Reshaping a minibinder for an Imm1 family immunity protein

The target, an Imm1 family immunity protein from an uncultured Jatrophihabitans species: MTDVTMTWDGDDGEVVNPPVEELVRRIRALDGQRLTIVTLQSETGYFAVGGSAFDGLVVYADLGDGDFWSVLSPVTSSTRTVTVVAGGQPGDYEERLVTTAEVAVSAATQFLASGTLSGDAEWIKS

The starting binder, 66 residues long: MPKVKLNFAQPGIPSEWFTFEQAKELLKDQSEWTKRELERWEKRGKESYLRVPVKVDPSLIEKVKQ

The site spans the target's strands, including Thr7, Ile37, Tyr46, Tyr60 and Tyr93, and nearby loops. Its acidic residues include Asp12, Glu14 and Asp62. All structures and binding effects here are computed and would need experiments to confirm them. Each variant is built on, and compared with, the incumbent, the best design so far.

1. Binder Glu37, in helix 2, hydrogen-bonds to target Thr7, while loop residue Lys46 grazes target Glu43. Is p.Glu37Ile with p.Lys46Arg predicted to bind more strongly? No, much more weakly. No reliable pose emerges. Isoleucine cannot make the hydrogen bond, but the two replacements' effects cannot be separated.

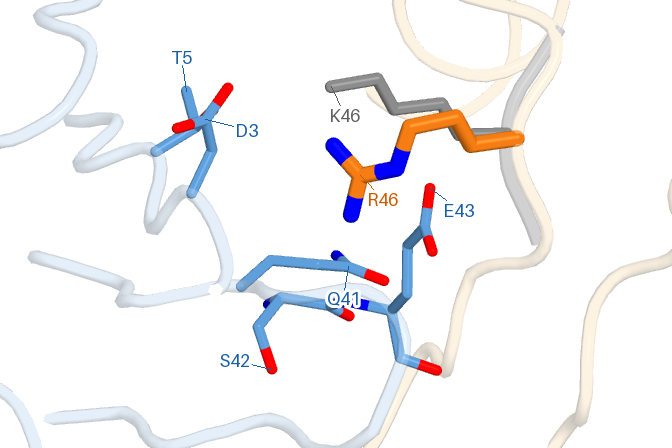
p.Lys46Arg overlaid on the earlier pose near target Gln41 and Glu43, with the old side chain gray, the new orange and target residues blue. These views use one predicted model apiece and draw its polar contacts as dashes; a bond that most other predictions lack is treated as absent in the text.

2. Binder loop residue Val54 rests against target Gln89. Could p.Val54Pro weaken the interaction? Yes, the prediction is weaker. Proline reaches target Gly91 and Tyr93, but binder Arg44 and Tyr49 lose hydrogen bonds to target Thr5 and Gln41, perhaps outweighing that gain.

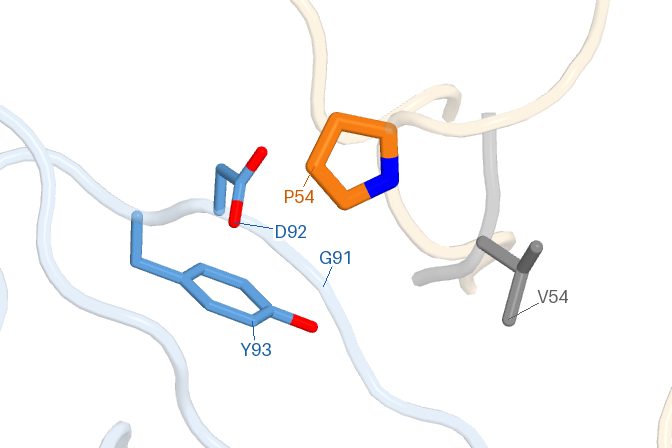
p.Val54Pro near target Gly91 and Tyr93, with the old binder overlaid on the new pose.

3. Binder Ser48, in strand 3, only brushes target Gln41. What is the effect of p.Ser48Ala? Unfavourable: predicted binding suffers. The variant has no dependable pose, which so faint a contact does not explain.

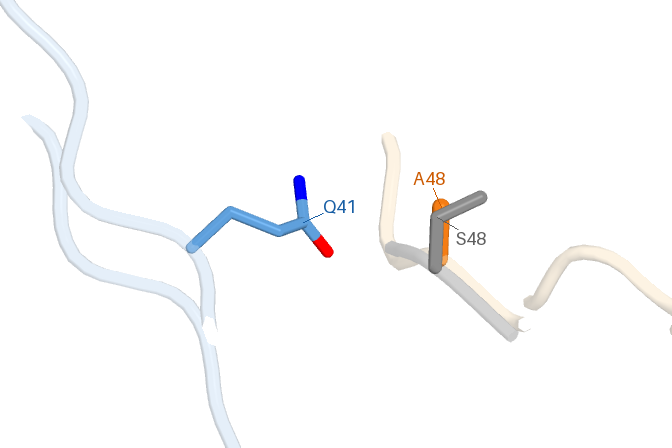
p.Ser48Ala beside target Gln41.

4. Binder Trp33, in helix 2, lies against target Asp9, Ile37 and Gly87, and Arg51, in strand 3, against target Tyr60 and Phe68. Does p.Trp33Tyr with p.Arg51Phe bind more tightly or more loosely? Much more tightly, by prediction, making it the new incumbent. Tyr33 keeps those neighbours and hydrogen-bonds to target Thr7. Phe51 adds packing with target Tyr46 and Ala48, plus a backbone hydrogen bond to Tyr46. A nonpolar ring plausibly suits this aromatic patch better than a charge, though neither replacement can claim the credit alone.

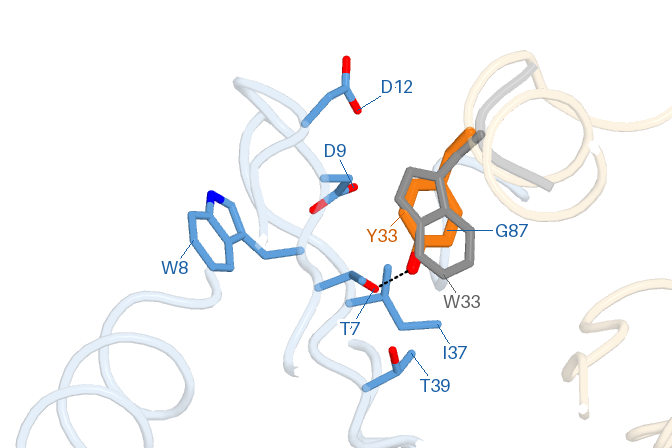
p.Trp33Tyr among target Thr7, Asp9, Ile37 and Gly87.

5. Binder loop residue Gln30 hardly reaches target Gln89. Is p.Gln30His predicted to bind more strongly? Yes, and it is carried forward. Histidine settles against that glutamine, probably because its flat ring offers a firmer surface than a flexible chain.

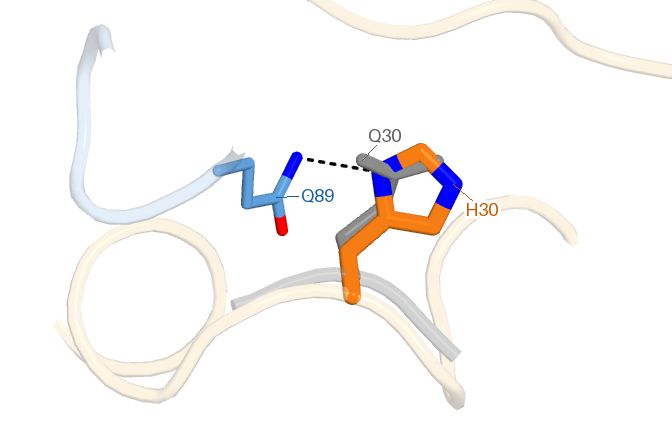
p.Gln30His beside target Gln89.

6. Binder Ser48 still just skims target Gln41. Could p.Ser48Ala weaken this incumbent's interaction? Unlikely; predicted binding stays similar, and serine remains. Alanine makes the same marginal contact, suggesting the hydroxyl is dispensable in this background.

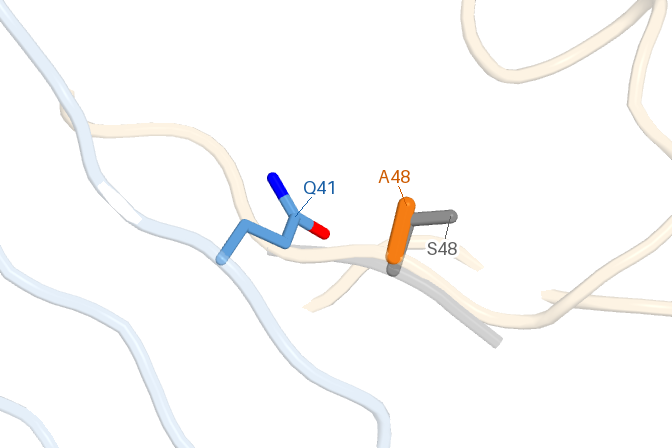
p.Ser48Ala near target Gln41.

7. Binder Arg36, in helix 2, leans on target Asp12 and forms a salt bridge with it. How does p.Arg36Asn affect binding? The predicted effect is neutral, so arginine stays. Asparagine hydrogen-bonds to the same aspartate, which apparently accepts an uncharged donor here about as well.

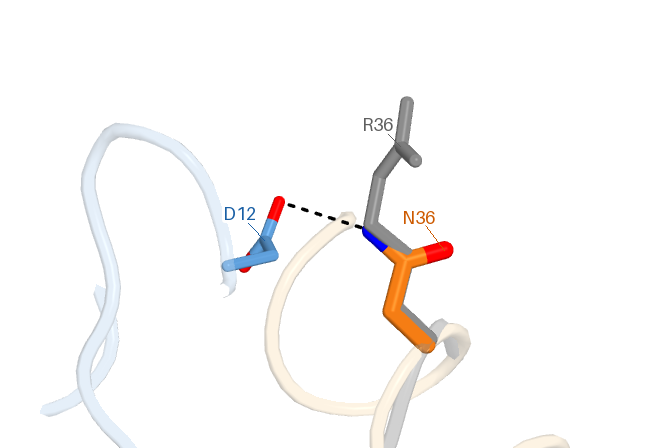
p.Arg36Asn beside target Asp12.

8. Binder Asn7, in strand 1, hydrogen-bonds to target Asp62 and touches target Phe68, while Ser48 grazes target Gln41. Does p.Asn7Gly with p.Ser48Ala bind more tightly or more loosely? More loosely, according to the model. Gly7 holds no lasting contact, and Ala48 remains marginal. Since p.Ser48Ala alone is neutral on this incumbent, losing the asparagine is the likely cause.

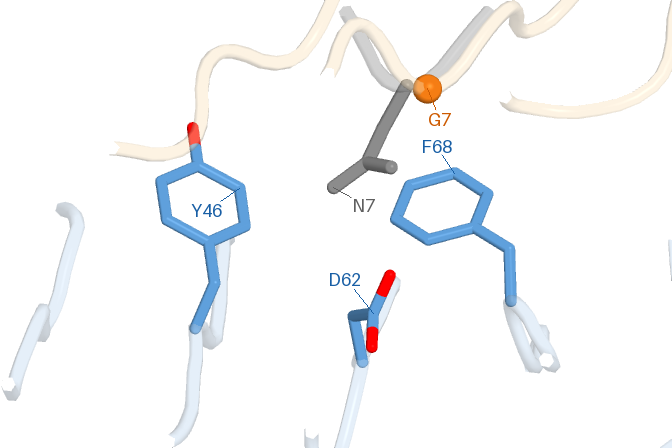
p.Asn7Gly near target Tyr46, Asp62 and Phe68.

9. Binder Trp41, in helix 2, covers target Thr5 and Gln41. Is p.Trp41Thr predicted to bind more strongly? No, far more weakly. Threonine finds no stable partner and the binder shifts, breaking the polar links from its Lys5 and Asn7 to target Asp62. The broad indole ring may hold the helix in position.

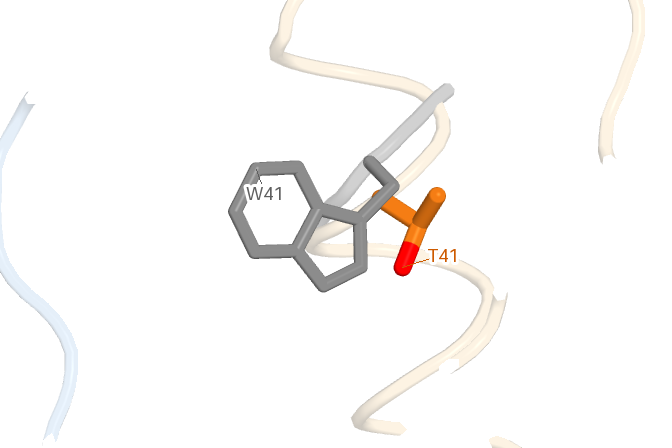
p.Trp41Thr, with the old binder overlaid on the new pose.

10. Binder Tyr33 nestles against target Asp9, Ile37 and Gly87. Could p.Tyr33Gln weaken the interaction? Yes, severely in the prediction, which yields no trustworthy pose. Tryptophan and tyrosine both occupy this spot, suggesting that it needs an aromatic surface glutamine lacks.

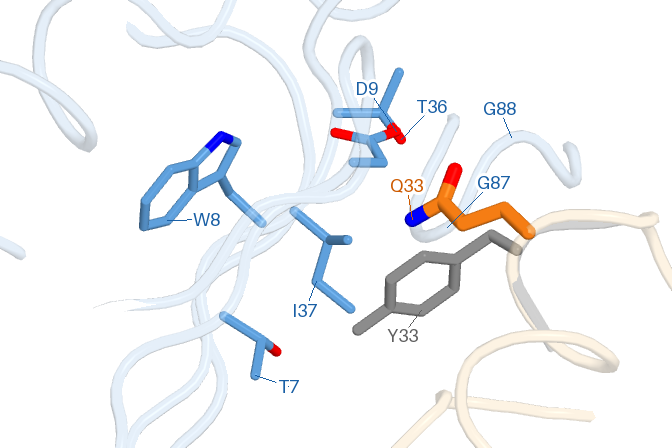
p.Tyr33Gln overlaid on the earlier pose near target Asp9, Ile37 and Gly87.

11. Binder loop residue Ser15 has only a glancing contact with target Phe68. What does p.Ser15Val do to binding? It is very unfavourable: predicted binding drops sharply. Valine makes no persistent contact, the pose moves, and binder Lys5 and Asn7 lose their bonds to target Asp62. Serine's slight contact cannot account for this; a branched side chain might disturb the loop.

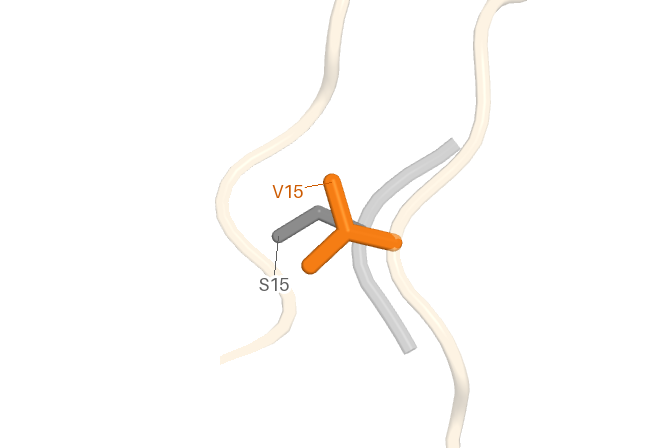
p.Ser15Val, with the old binder overlaid on the new pose.

12. Binder Tyr49, in strand 3, makes a backbone hydrogen bond to target Gln41 and lies against that residue, Thr44, Gly45, Tyr46 and Asp62. Does p.Tyr49Asn bind more tightly or more loosely? Far more loosely, the model predicts. The backbone bond survives, but packing shrinks to target Tyr46, so the ring's wide coverage is probably what matters.

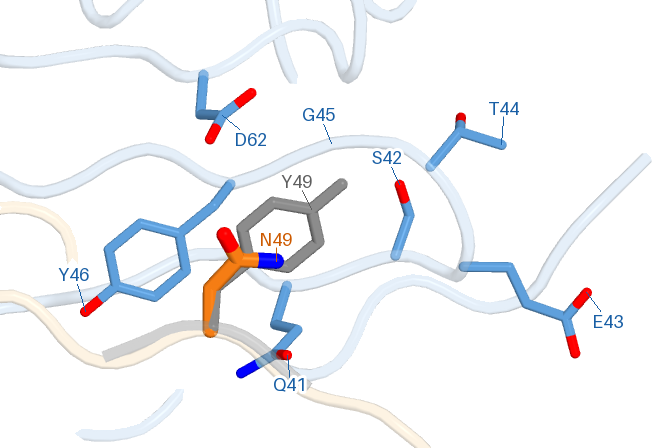
p.Tyr49Asn among target Gln41, Thr44, Gly45, Tyr46 and Asp62.

13. In the incumbent, binder Lys46 forms a salt bridge with target Glu43. Is p.Lys46Leu predicted to bind more strongly? No, it appears much weaker. Leucine engages nothing consistently, and binder Arg44 also loses its salt bridge to target Glu14. The lost charge pairing may explain the drop, although charge is no guarantee: the earlier variant containing Arg46 also fares poorly.

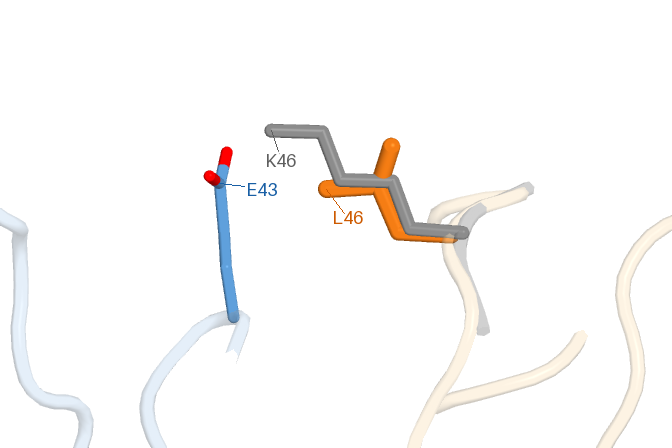
p.Lys46Leu near target Glu43.

14. Binder Arg44, in helix 2, pairs with the charge of target Glu14. Could p.Arg44Asn weaken the interaction? Yes, a large loss is predicted. Asparagine has no steady partner, the binder slides, and polar bonds to target Asp62 and Thr7 disappear. Unlike at binder position 36, asparagine seems unable to stand in, probably lacking the reach and charge needed.

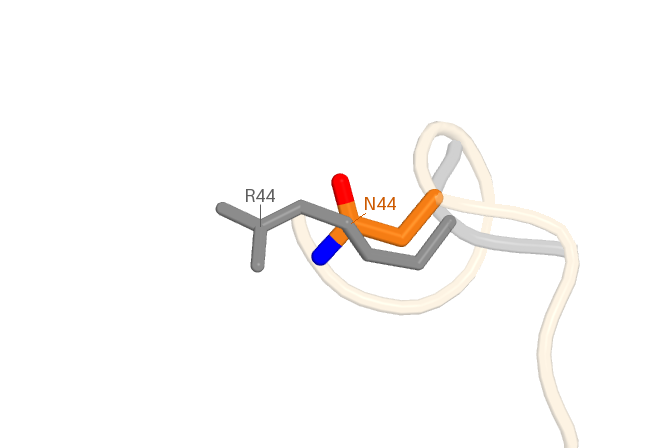
p.Arg44Asn, with the old binder overlaid on the new pose.

15. Binder Trp41 sits over target Thr5 and Gln41. What is the effect of p.Trp41Phe? Strongly unfavourable: modelled binding falls steeply. Phenylalanine meets target Tyr46 instead, in a displaced pose that again sacrifices the bonds to target Asp62. Taken with the threonine result, this suggests that tryptophan's size and shape matter, beyond simply being aromatic.

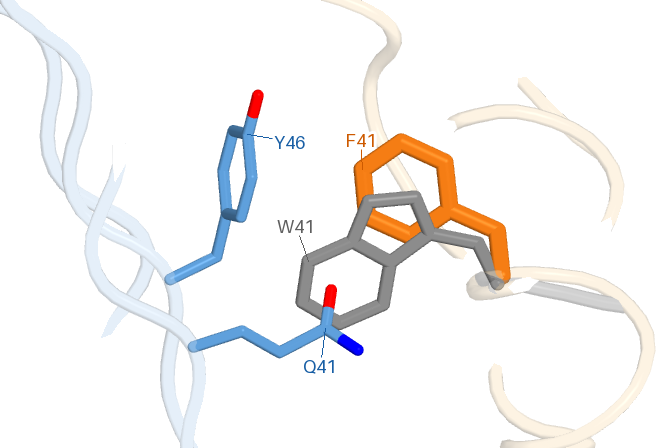
p.Trp41Phe near target Gln41 and Tyr46, with the old binder overlaid on the new pose.

16. Binder Glu37 hydrogen-bonds to target Thr7 but sits close to the like charge of target Asp12. Does p.Glu37Leu bind more tightly or more loosely? The prediction is much looser. Leucine keeps no regular contact, and binder Arg36 and Arg40 lose packing against target Asp12 and Thr7, respectively. Glutamate's polar role seems to outweigh any repulsion, which also fits the earlier variant containing Ile37.

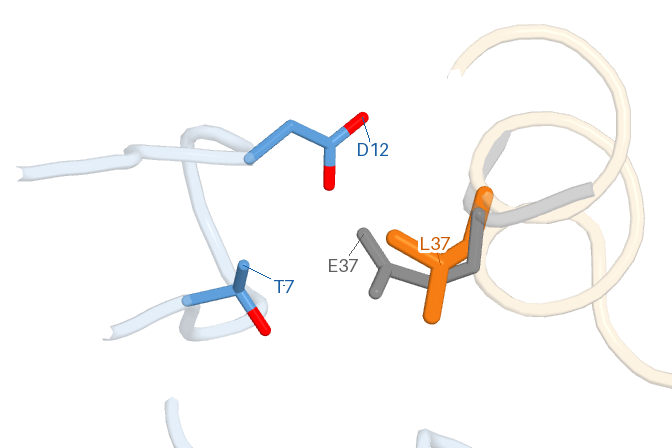
p.Glu37Leu near target Thr7 and Asp12.

17. Binder Val54 still rests on target Gln89. Is p.Val54Pro predicted to strengthen this incumbent's binding? Yes, and it is kept. Proline again meets target Gly91 and Tyr93. Binder Pro53 loses its backbone hydrogen bond to target Tyr93, but binder Phe51 now reaches target Ile37, and Ala9 reaches target Tyr60. Proline's own partners match those in variant 2, so the reversal probably reflects how the surrounding interface accommodates it.

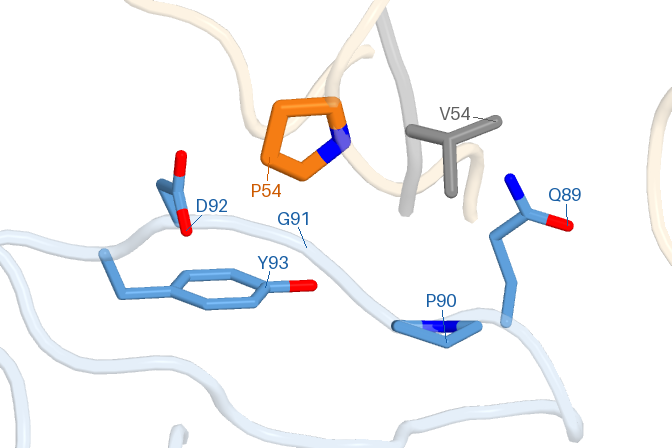
p.Val54Pro beside target Gln89, Gly91 and Tyr93.

The best design overall carries p.Gln30His, p.Trp33Tyr, p.Arg51Phe and p.Val54Pro. It has a confidently modelled interface and is predicted to bind far better than the starting binder.

Its sequence: MPKVKLNFAQPGIPSEWFTFEQAKELLKDHSEYTKRELERWEKRGKESYLFVPPKVDPSLIEKVKQ

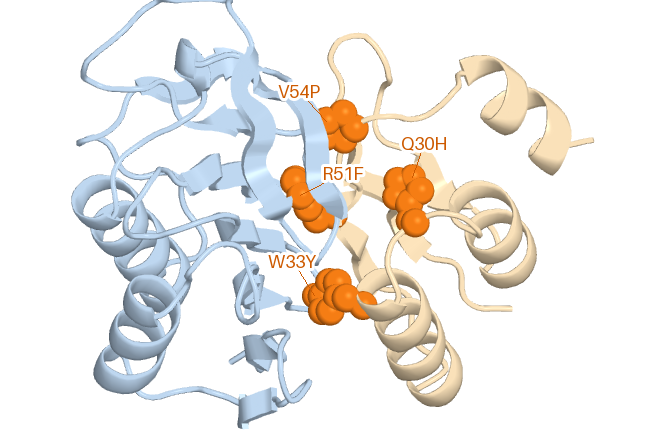
The final complex, with the target pale blue, the binder pale orange and side chains that differ from the start as orange spheres.

What does this target want from a binder? The predictions favour an aromatic core: tyrosine at binder position 33 against target Ile37, tryptophan at 41 over target Thr5 and Gln41, and tyrosine at 49 beside target Tyr46. Phenylalanine at 51 fits among the target's aromatic residues, though it is never tested alone. At the edge, histidine at 30 suits target Gln89, and proline at 54 suits target Gly91 and Tyr93, but only in the later background.

Around that core, the predictions favour polar partners for the target's acids: binder Lys5 and Asn7 for Asp62, and binder Arg40 and Arg44 for Glu14, with Lys5 and Arg40 supported by their contacts alone. Binder position 36 accepts arginine or asparagine. The changes to avoid are smaller side chains in place of Tyr33, Trp41, Tyr49, Arg44 or Asn7, and aliphatic replacements for Ser15, Glu37 or Lys46, even though these last three are not among the final model's steady contacts.